# Fitting a nanobody to an acidic, loop-rich surface

How does a protein grip a surface made largely of loops and dotted with carboxylates? Charged side chains and exposed backbone are already well served by water, so a binder must replace the hydrogen bonds it displaces while covering the nonpolar groups between them. This is the problem posed by a site on the methylated-DNA-[protein]-cysteine S-methyltransferase DNA binding domain-containing protein from Planctomycetaceae.

The target sequence, possibly one domain of the protein: MSSSRAQAVADVLYELKQAEKLGTLTGVARKAGFNPGVNGKTALNVLDNVRREWPHLQWWRVVKDDGTLCFSEQADLLTRQGISVADDGKSVLVDERVVMEFTAEALSTPKKPVPMN

The starting binder, a nanobody of 125 residues: QVQLVESGGGVVQPGRSLRLSCAASGSTFSDYMMGWYRQAPGKQRELVASINSSGDRTNYADSVKGRFTISRDNSKNTMYLQMNSLKPEDTAVYYCYAVPKDVKSLFRPSLFYYWGQGTQVTVSS

Predicted complex (target, then binder):
């Protein structure tokens, strides 16, 4: 994919990196200015091209809309960066606030989970 | 409702080893994935290592990979963290946690975490 879509997704990945958040396939595609396609297939194809062409970018921050992983190698990359994955290794375990809302980014103060029972 | 109790923390010199244990009670241990977080003074809590419910998948933070080993013995309802080649930056309170293996993403999985009370690890000369 040599389209402007791949470059636009790369720009969105930089935004996710700076915010330290995850993005969904549909959210990333819409922010990048294109239709994600049926079940996000277009967005997934563009993300896959970005992953192969620019493997140093943090493409692993993008998950499917239900939190399942787009690629199997994401699990290791996410956990290396301190992001939890589910028991079967196929989805992230994060509260929805960790996922970026592109239409109205919430101003957040850091919230510490209470570590005690 | 699972209850978790950590043990094995202490004060050690750099380069030495410690083994943390996390004993679980009150529920079926094999229904939980588990792991360790740590929190140093003035820092946010960080994931150290995790292990799935069957014990066949482990994950490590980059800062401990190659030095720490997580394991579990479901017959003893106990999870372990073997910490080798300890460094001063490993100084923290270490918390074990457990999450039911059926918890899925994006519906506040943090509400389903169970936490121990923590055990102090201090690495200093």
């Amino acid at each position: 994919m040599s389209s402007s879509r791949a470059q636009a997704v790369a720009d969105v990945l930089y935004e996710l990196k700076q915010a330290e958040k995850l993005g969904t396939l549909t959210g990333v595609a819409r922010k990048a200015g294109f239709n994600p396609g049926v079940n996000g297939k277009t967005a997934l194809n563009v993300l896959d091209n970005v992953r192969r062409e620019w493997p140093h970018l943090q493409w692993w921050r993008v998950v499917k809309d239900d939190g399942t992983l787009c690629f199997s190698e994401q699990a290791d990359l996410l956990t290396r960066q301190g992001i939890s994955v589910a028991d079967d290794g196929k989805s992230v375990l994060v509260d929805e606030r960790v996922v970026m809302e592109f239409t109205a980014e919430a101003l957040s103060t850091p919230k510490k989970p209470v570590p005690m029972n | 409702q699972v209850q978790l109790v950590e043990s094995g923390g202490g004060v050690v010199q750099p380069g030495r080893s410690l083994r943390l244990s996390c004993a679980a009670s009150g529920s079926t241990f094999s229904d939980y994935m588990m792991g360790w977080y740590r929190q140093a003074p003035g820092k946010q809590r960080e994931l150290v290592a995790s292990i799935n419910s069957s014990g066949d998948r482990t994950n490590y933070a980059d800062s401990v990979k190659g030095r720490f080993t997580i394991s579990r013995d479901n017959s003893k309802n106990t999870m372990y963290l073997q910490m080798n080649s300890l460094k001063p930056e490993d100084t923290a309170v270490y918390y074990c946690y457990a999450v039911p293996k059926d918890v899925k993403s994006l519906f506040r999985p943090s509400l389903f975490y169970y936490w121990g009370q923590g055990t102090q690890v201090t690495v200093s000369s």

All structures and binding effects described here are computed predictions, not experimental findings. Numbering runs sequentially along each chain and follows no antibody scheme. Each mutant is made from, and compared with, the working design, meaning the best so far.

## 1. Positions 52 and 108

What happens with aspartate in place of Asn52 in the binder's CDR2 loop and leucine in place of Arg108 in its CDR3 loop?

Result: Predicted binding is far weaker, and the starting design stays. Asn52 originally rests against target Asp87, and Arg108 forms a salt bridge with target Glu96. The mutant cannot be placed reliably, but setting one carboxylate beside another and removing a charge pair could both contribute.

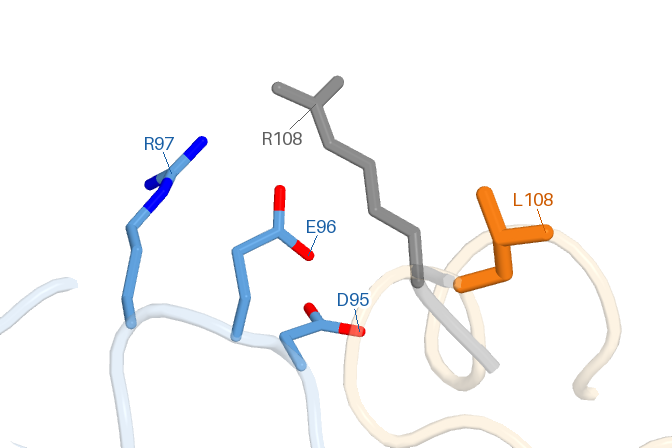
Leucine in place of Arg108, overlaid on the earlier pose near target Asp95, Glu96 and Arg97, with the old side chain gray, the new one orange and target residues blue. In every panel, a dashed line is a polar contact in that particular model; the text goes by what most predictions agree on, which may be fewer bonds.

## 2. Positions 101 and 113

How does CDR3 respond to phenylalanine in place of both Lys101 and Tyr113?

Result: The mutant scores below the working design and is dropped. Phe101 lies against target Asp87 as the lysine does, and Phe113 makes firmer contact with target Leu93, but binder Arg57 and Pro109 lose contacts. A neutral ring may suit the aspartate less than a positive charge, though neither swap is tested alone.

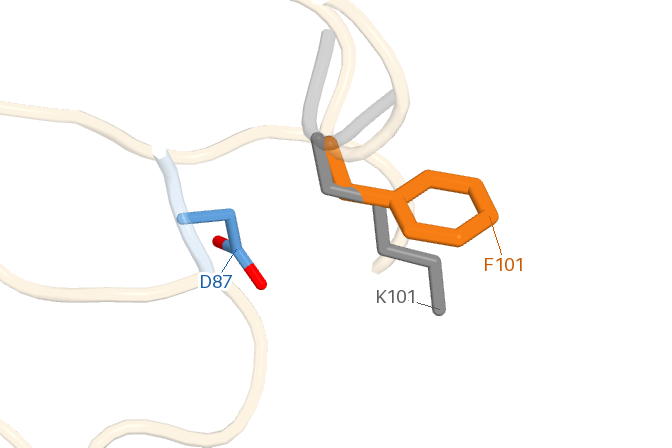
Phenylalanine in place of Lys101, beside target Asp87.

## 3. Positions 33 and 105

What follows from isoleucine in place of Met33 in CDR1 and glycine in place of Ser105 in CDR3?

Result: The pair is expected to reduce affinity sharply and is not kept. In the working design, Met33 covers target Ala86, Asp87 and Leu93, while Ser105 hydrogen-bonds to the backbone of target Val92. Branched isoleucine may fit less well than flexible methionine, but without a dependable model of the complex the cause remains open.

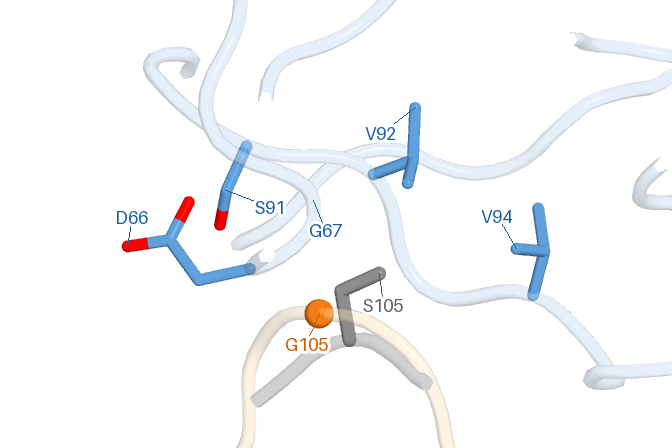
Glycine in place of Ser105, with target Gly67, Ser91, Val92 and Val94.

## 4. Positions 107 and 113

What is the effect of isoleucine in place of Phe107 and serine in place of Tyr113, both in CDR3?

Result: The mutant scores far below the working design and is discarded. No convincing bound arrangement emerges. The old contacts explain little, since Phe107 has no steady partner and Tyr113 only grazes target Ser84 and Leu93. Perhaps these rings support the loop's own shape.

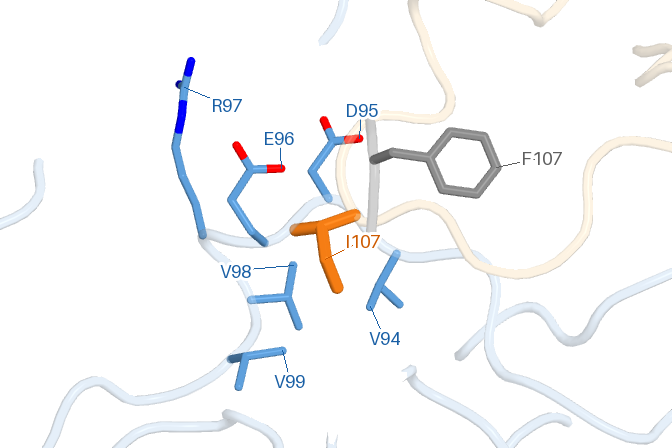
Isoleucine in place of Phe107, overlaid on the earlier pose beside target Val94 through Val99.

## 5. Position 59

How does the binder fare with arginine in place of Asn59 in CDR2?

Result: Predicted binding is stronger, and this mutant becomes the working design. Asparagine reaches only target Thr79, to which it hydrogen-bonds. Arginine lies against target Ala75, Thr79 and Val85 and forms a salt bridge with Asp76. Its long stem and charged tip appear to outweigh losses elsewhere, including the hydrogen bond from binder Tyr37 to target Ser84.

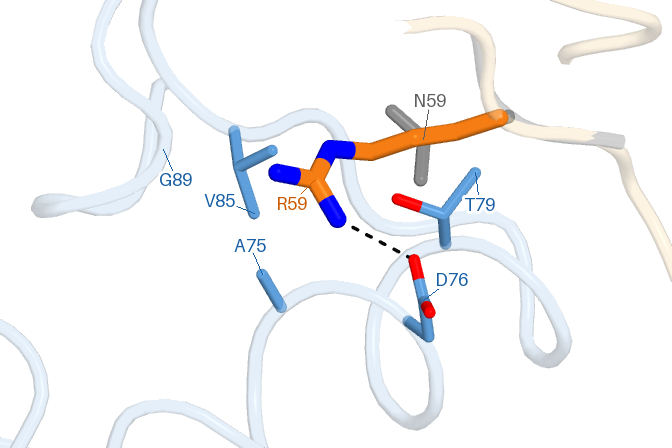
Arginine in place of Asn59, among target Ala75, Asp76, Thr79 and Val85.

## 6. Positions 107 and 108

What comes of glycine in place of Phe107 and serine in place of Arg108 in CDR3?

Result: The swaps are predicted to be very harmful, and neither is kept. In the working design these residues only brush the target between Val94 and Glu96, so direct contacts hardly explain the drop. The mutant's placement is uncertain, and two small side chains may leave the loop too mobile.

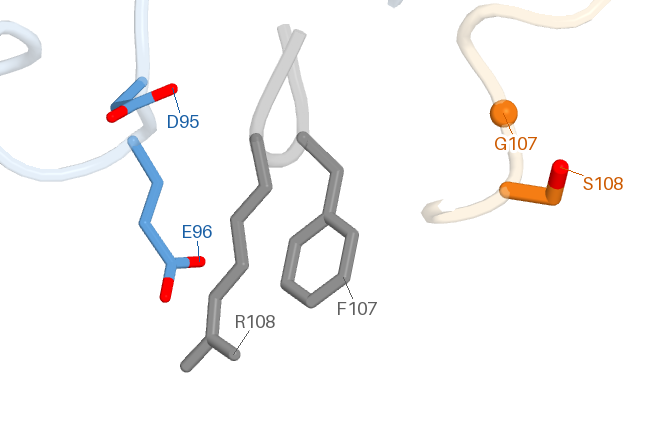
Glycine in place of Phe107 and serine in place of Arg108, overlaid on the earlier pose near target Asp95 and Glu96.

## 7. Positions 59 and 106

What if the binder has glutamine in place of Arg59 and, in CDR3, phenylalanine in place of Leu106?

Result: The modelled interface deteriorates, so the working design stands. Glutamine touches only target Thr79, giving up the salt bridge to Asp76. Phenylalanine meets the same target residues as leucine, Asp66, Gly67 and Val92, so its bulk adds no partner. Elsewhere, binder Arg108 regains its bridge to target Glu96, while binder Ser110 loses its hydrogen bonds to target Asp95.

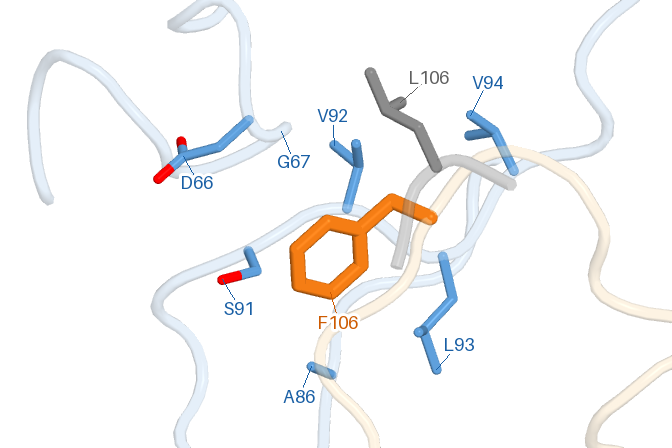
Phenylalanine in place of Leu106, near target Asp66, Gly67 and Val92.

## 8. Positions 53 and 105

How do alanine in place of Ser53 in CDR2 and arginine in place of Ser105 in CDR3 affect the design?

Result: Predicted binding is much weaker, and both swaps are dropped. Ser53 hydrogen-bonds to target Asp87 through its backbone and its hydroxyl, and alanine keeps only the backbone bond. Arg105 merely skims the target, much as serine does, and finds no salt bridge. Nearby CDR3 contacts also loosen, and either swap could be responsible.

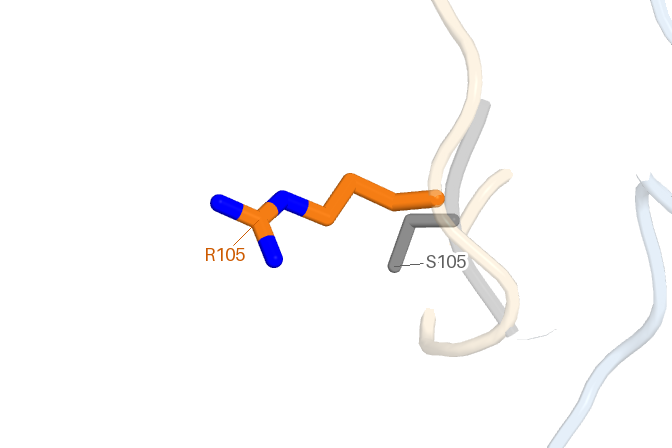
Arginine in place of Ser105, with no target residue near enough to draw.

## 9. Positions 105 and 107

What happens in CDR3 with glycine in place of Ser105 and tyrosine in place of Phe107?

Result: The modelled interface improves, and both swaps join the working design. Where serine makes only glancing contact, the glycine backbone hydrogen-bonds to target Ser91 and to the backbones of Val92 and Val94. Lacking a side chain probably lets it approach more closely. Tyr107 just brushes target Val94, though its share cannot be separated. Glycine's presence here casts suspicion on the Met33 swap in mutant 3, although the backgrounds differ.

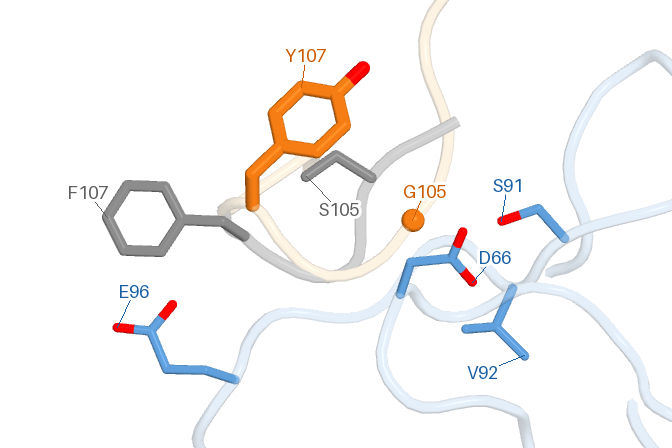
Glycine in place of Ser105 and tyrosine in place of Phe107, with target Asp66, Ser91, Val92 and Glu96.

## 10. Positions 108 and 113

What do serine in place of Arg108 and histidine in place of Tyr113 do to the binder?

Result: They are expected to reduce affinity greatly and are left behind. Both CDR3 positions go from light contact to no steady contact. Binder Ile-free neighbours shift too: Leu106 loses target Val92 and Pro109 loses target Leu93 and Val94, although Tyr107 gains contacts. Removing a positive charge near target Asp95 and Glu96 may contribute.

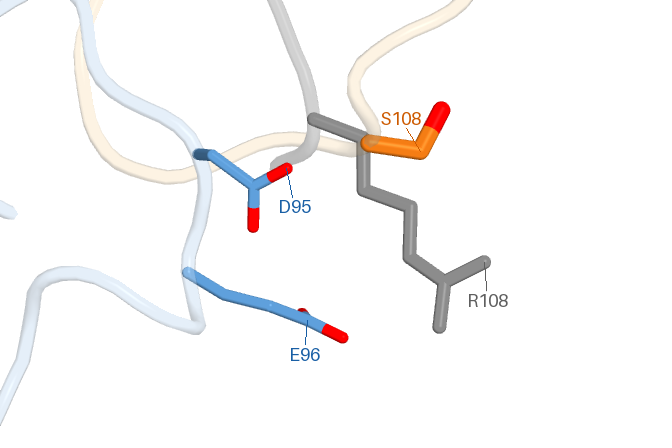
Serine in place of Arg108, near target Asp95 and Glu96.

## 11. Positions 59 and 105

How does the binder take tyrosine in place of Arg59 and alanine in place of Gly105?

Result: This mutant scores far below the working design, which stays. Tyrosine covers target Ala75, Asp76, Thr79 and Val85 but cannot form a salt bridge. Alanine loses glycine's backbone hydrogen bonds, suggesting that even a methyl group hinders close approach. Either loss could dominate.

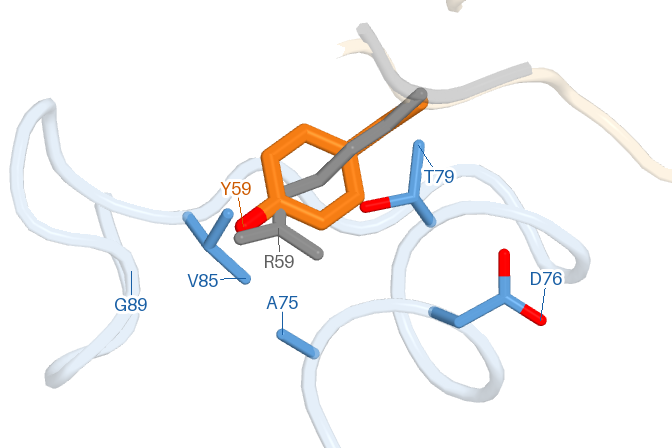
Tyrosine in place of Arg59, among target Ala75, Asp76, Thr79 and Val85.

## 12. Position 59

What changes with lysine in place of the binder's Arg59?

Result: Predicted binding is far weaker, so arginine remains. Lysine keeps the salt bridge to target Asp76 and the contact with Thr79, but loses Ala75. Positive charge alone thus seems insufficient, and arginine's broad, flat guanidinium group may fit this helix better. The modest change in contacts does not fully explain so large a drop.

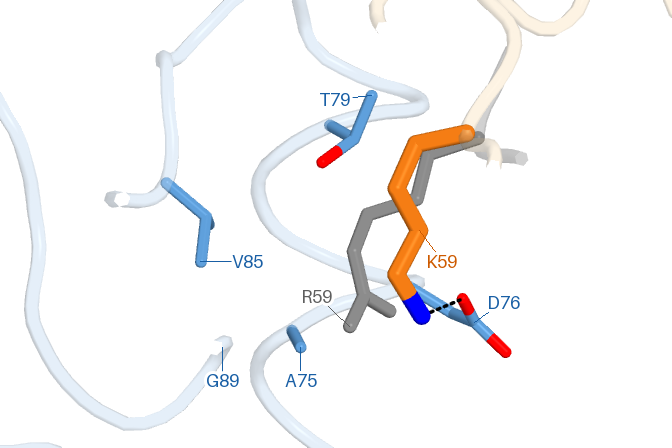
Lysine in place of Arg59, beside target Ala75, Asp76 and Thr79.

## 13. Positions 59 and 106

Where do asparagine in place of Arg59 and isoleucine in place of Leu106 leave the binder?

Result: The combination is predicted to be harmful and is set aside. Asparagine recovers its hydrogen bond to target Thr79 but forfeits arginine's salt bridge. Isoleucine keeps target Gly67 and Val99 while trading Asp66 and Val92 for Glu96, and binder Pro109 loses its packing. Mutant 5 suggests that removing arginine accounts for at least part of the decline.

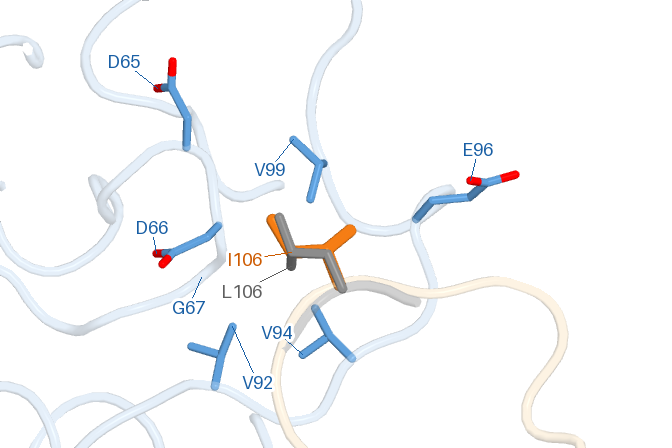
Isoleucine in place of Leu106, near target Asp66, Gly67, Val92, Glu96 and Val99.

## 14. Position 57

What is the effect of asparagine in place of Arg57 in CDR2?

Result: Predicted binding is about the same, and the working design keeps Arg57. By this stage the arginine only grazes target Asp76, and asparagine has no steady partner. A positive charge apparently adds little simply by being near an acidic surface.

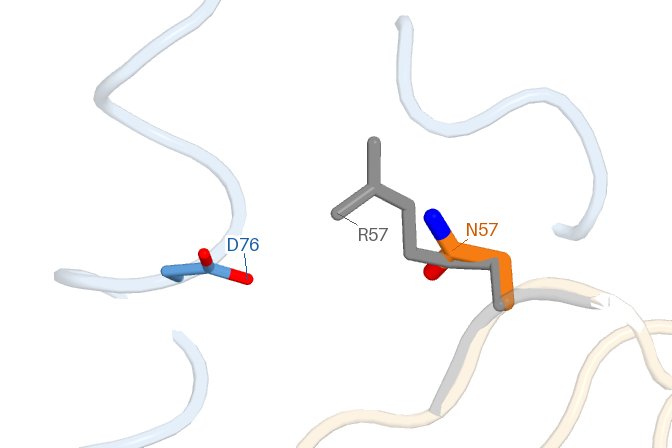
Asparagine in place of Arg57, near target Asp76.

## 15. Positions 59 and 99

What follows from lysine in place of Arg59 and tyrosine in place of the binder's Val99 in CDR3?

Result: The mutant scores far below the working design and is dropped. It has no trustworthy bound structure. Binder Val99 lightly touches target Leu93, and a large ring might crowd that spot. However, lysine alone causes a large predicted loss in mutant 12, so tyrosine's effect is unknown.

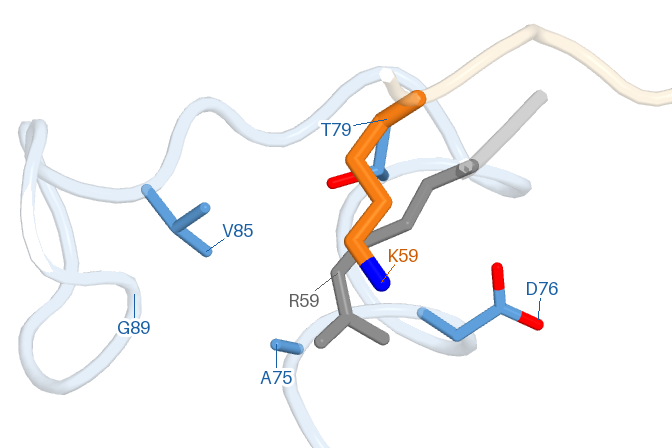
Lysine in place of Arg59, with target Ala75, Asp76, Thr79 and Val85.

## 16. Positions 106 and 109

How does CDR3 fare with isoleucine in place of Leu106 and serine in place of Pro109?

Result: The pair is expected to enhance affinity, and both swaps are kept. Isoleucine again lies against target Gly67, Glu96 and Val99. Serine gives up proline's contacts with target Leu93, Val94 and Asp95, and binder Ser110 loses its hydrogen bonds to Asp95. In exchange, binder Val99 and Tyr107 settle against target Leu93, and Tyr107 pairs backbone to backbone with target Val94. Removing proline's rigid ring may let the loop resettle, but neither swap is isolated.

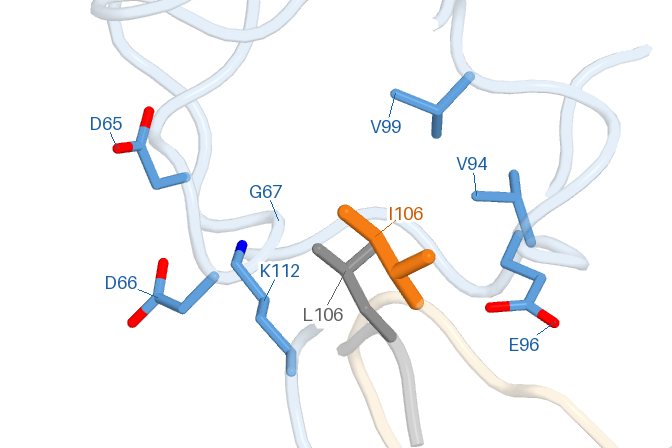
Isoleucine in place of Leu106, with target Gly67, Val94, Glu96 and Val99.

## What this target wants from a binder

The best design overall is mutant 16, which carries Arg59, Gly105, Ile106, Tyr107 and Ser109. Its predicted binding is far stronger than the starting design's, and its interface is modelled with confidence.

Its sequence: QVQLVESGGGVVQPGRSLRLSCAASGSTFSDYMMGWYRQAPGKQRELVASINSSGDRTRYADSVKGRFTISRDNSKNTMYLQMNSLKPEDTAVYYCYAVPKDVKGIYRSSLFYYWGQGTQVTVSS

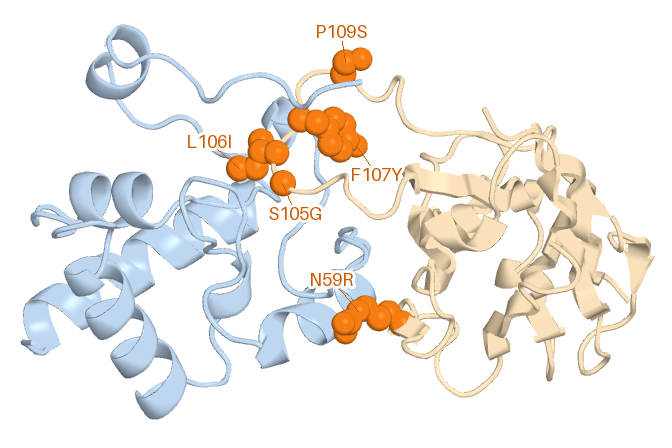
The whole final complex, with the target pale blue, the binder pale orange and the side chains that differ from the start as orange spheres.

The predictions favor arginine at binder position 59, where it both packs against target Ala75 and Thr79 and pairs with Asp76. This is the clearest preference, because single swaps support it.

Along the target stretch from Ser91 to Glu96, they favor a CDR3 that makes backbone hydrogen bonds, with glycine at 105, a branched nonpolar side chain at 106 and an aromatic ring at 107 over target Leu93. These swaps arrive in pairs, as does serine at 109, so their individual worth is less certain.

Around this core, binder Met33, Asn52, Ser53 and Lys101 enclose target Asp87, offering flexible packing, hydrogen-bond donors and positive charge. Binder Lys104, Arg108 and Asp62 form salt bridges with target Asp88, Glu96 and Arg80, respectively.

The predictions argue against treating lysine as equivalent to arginine at 59. More tentatively, the paired swaps disfavor a carboxylate beside target Asp87, a side chain at binder position 105, loss of the Ser53 hydroxyl, and smaller residues at 107, 108 and 113, even where their direct contacts look slight.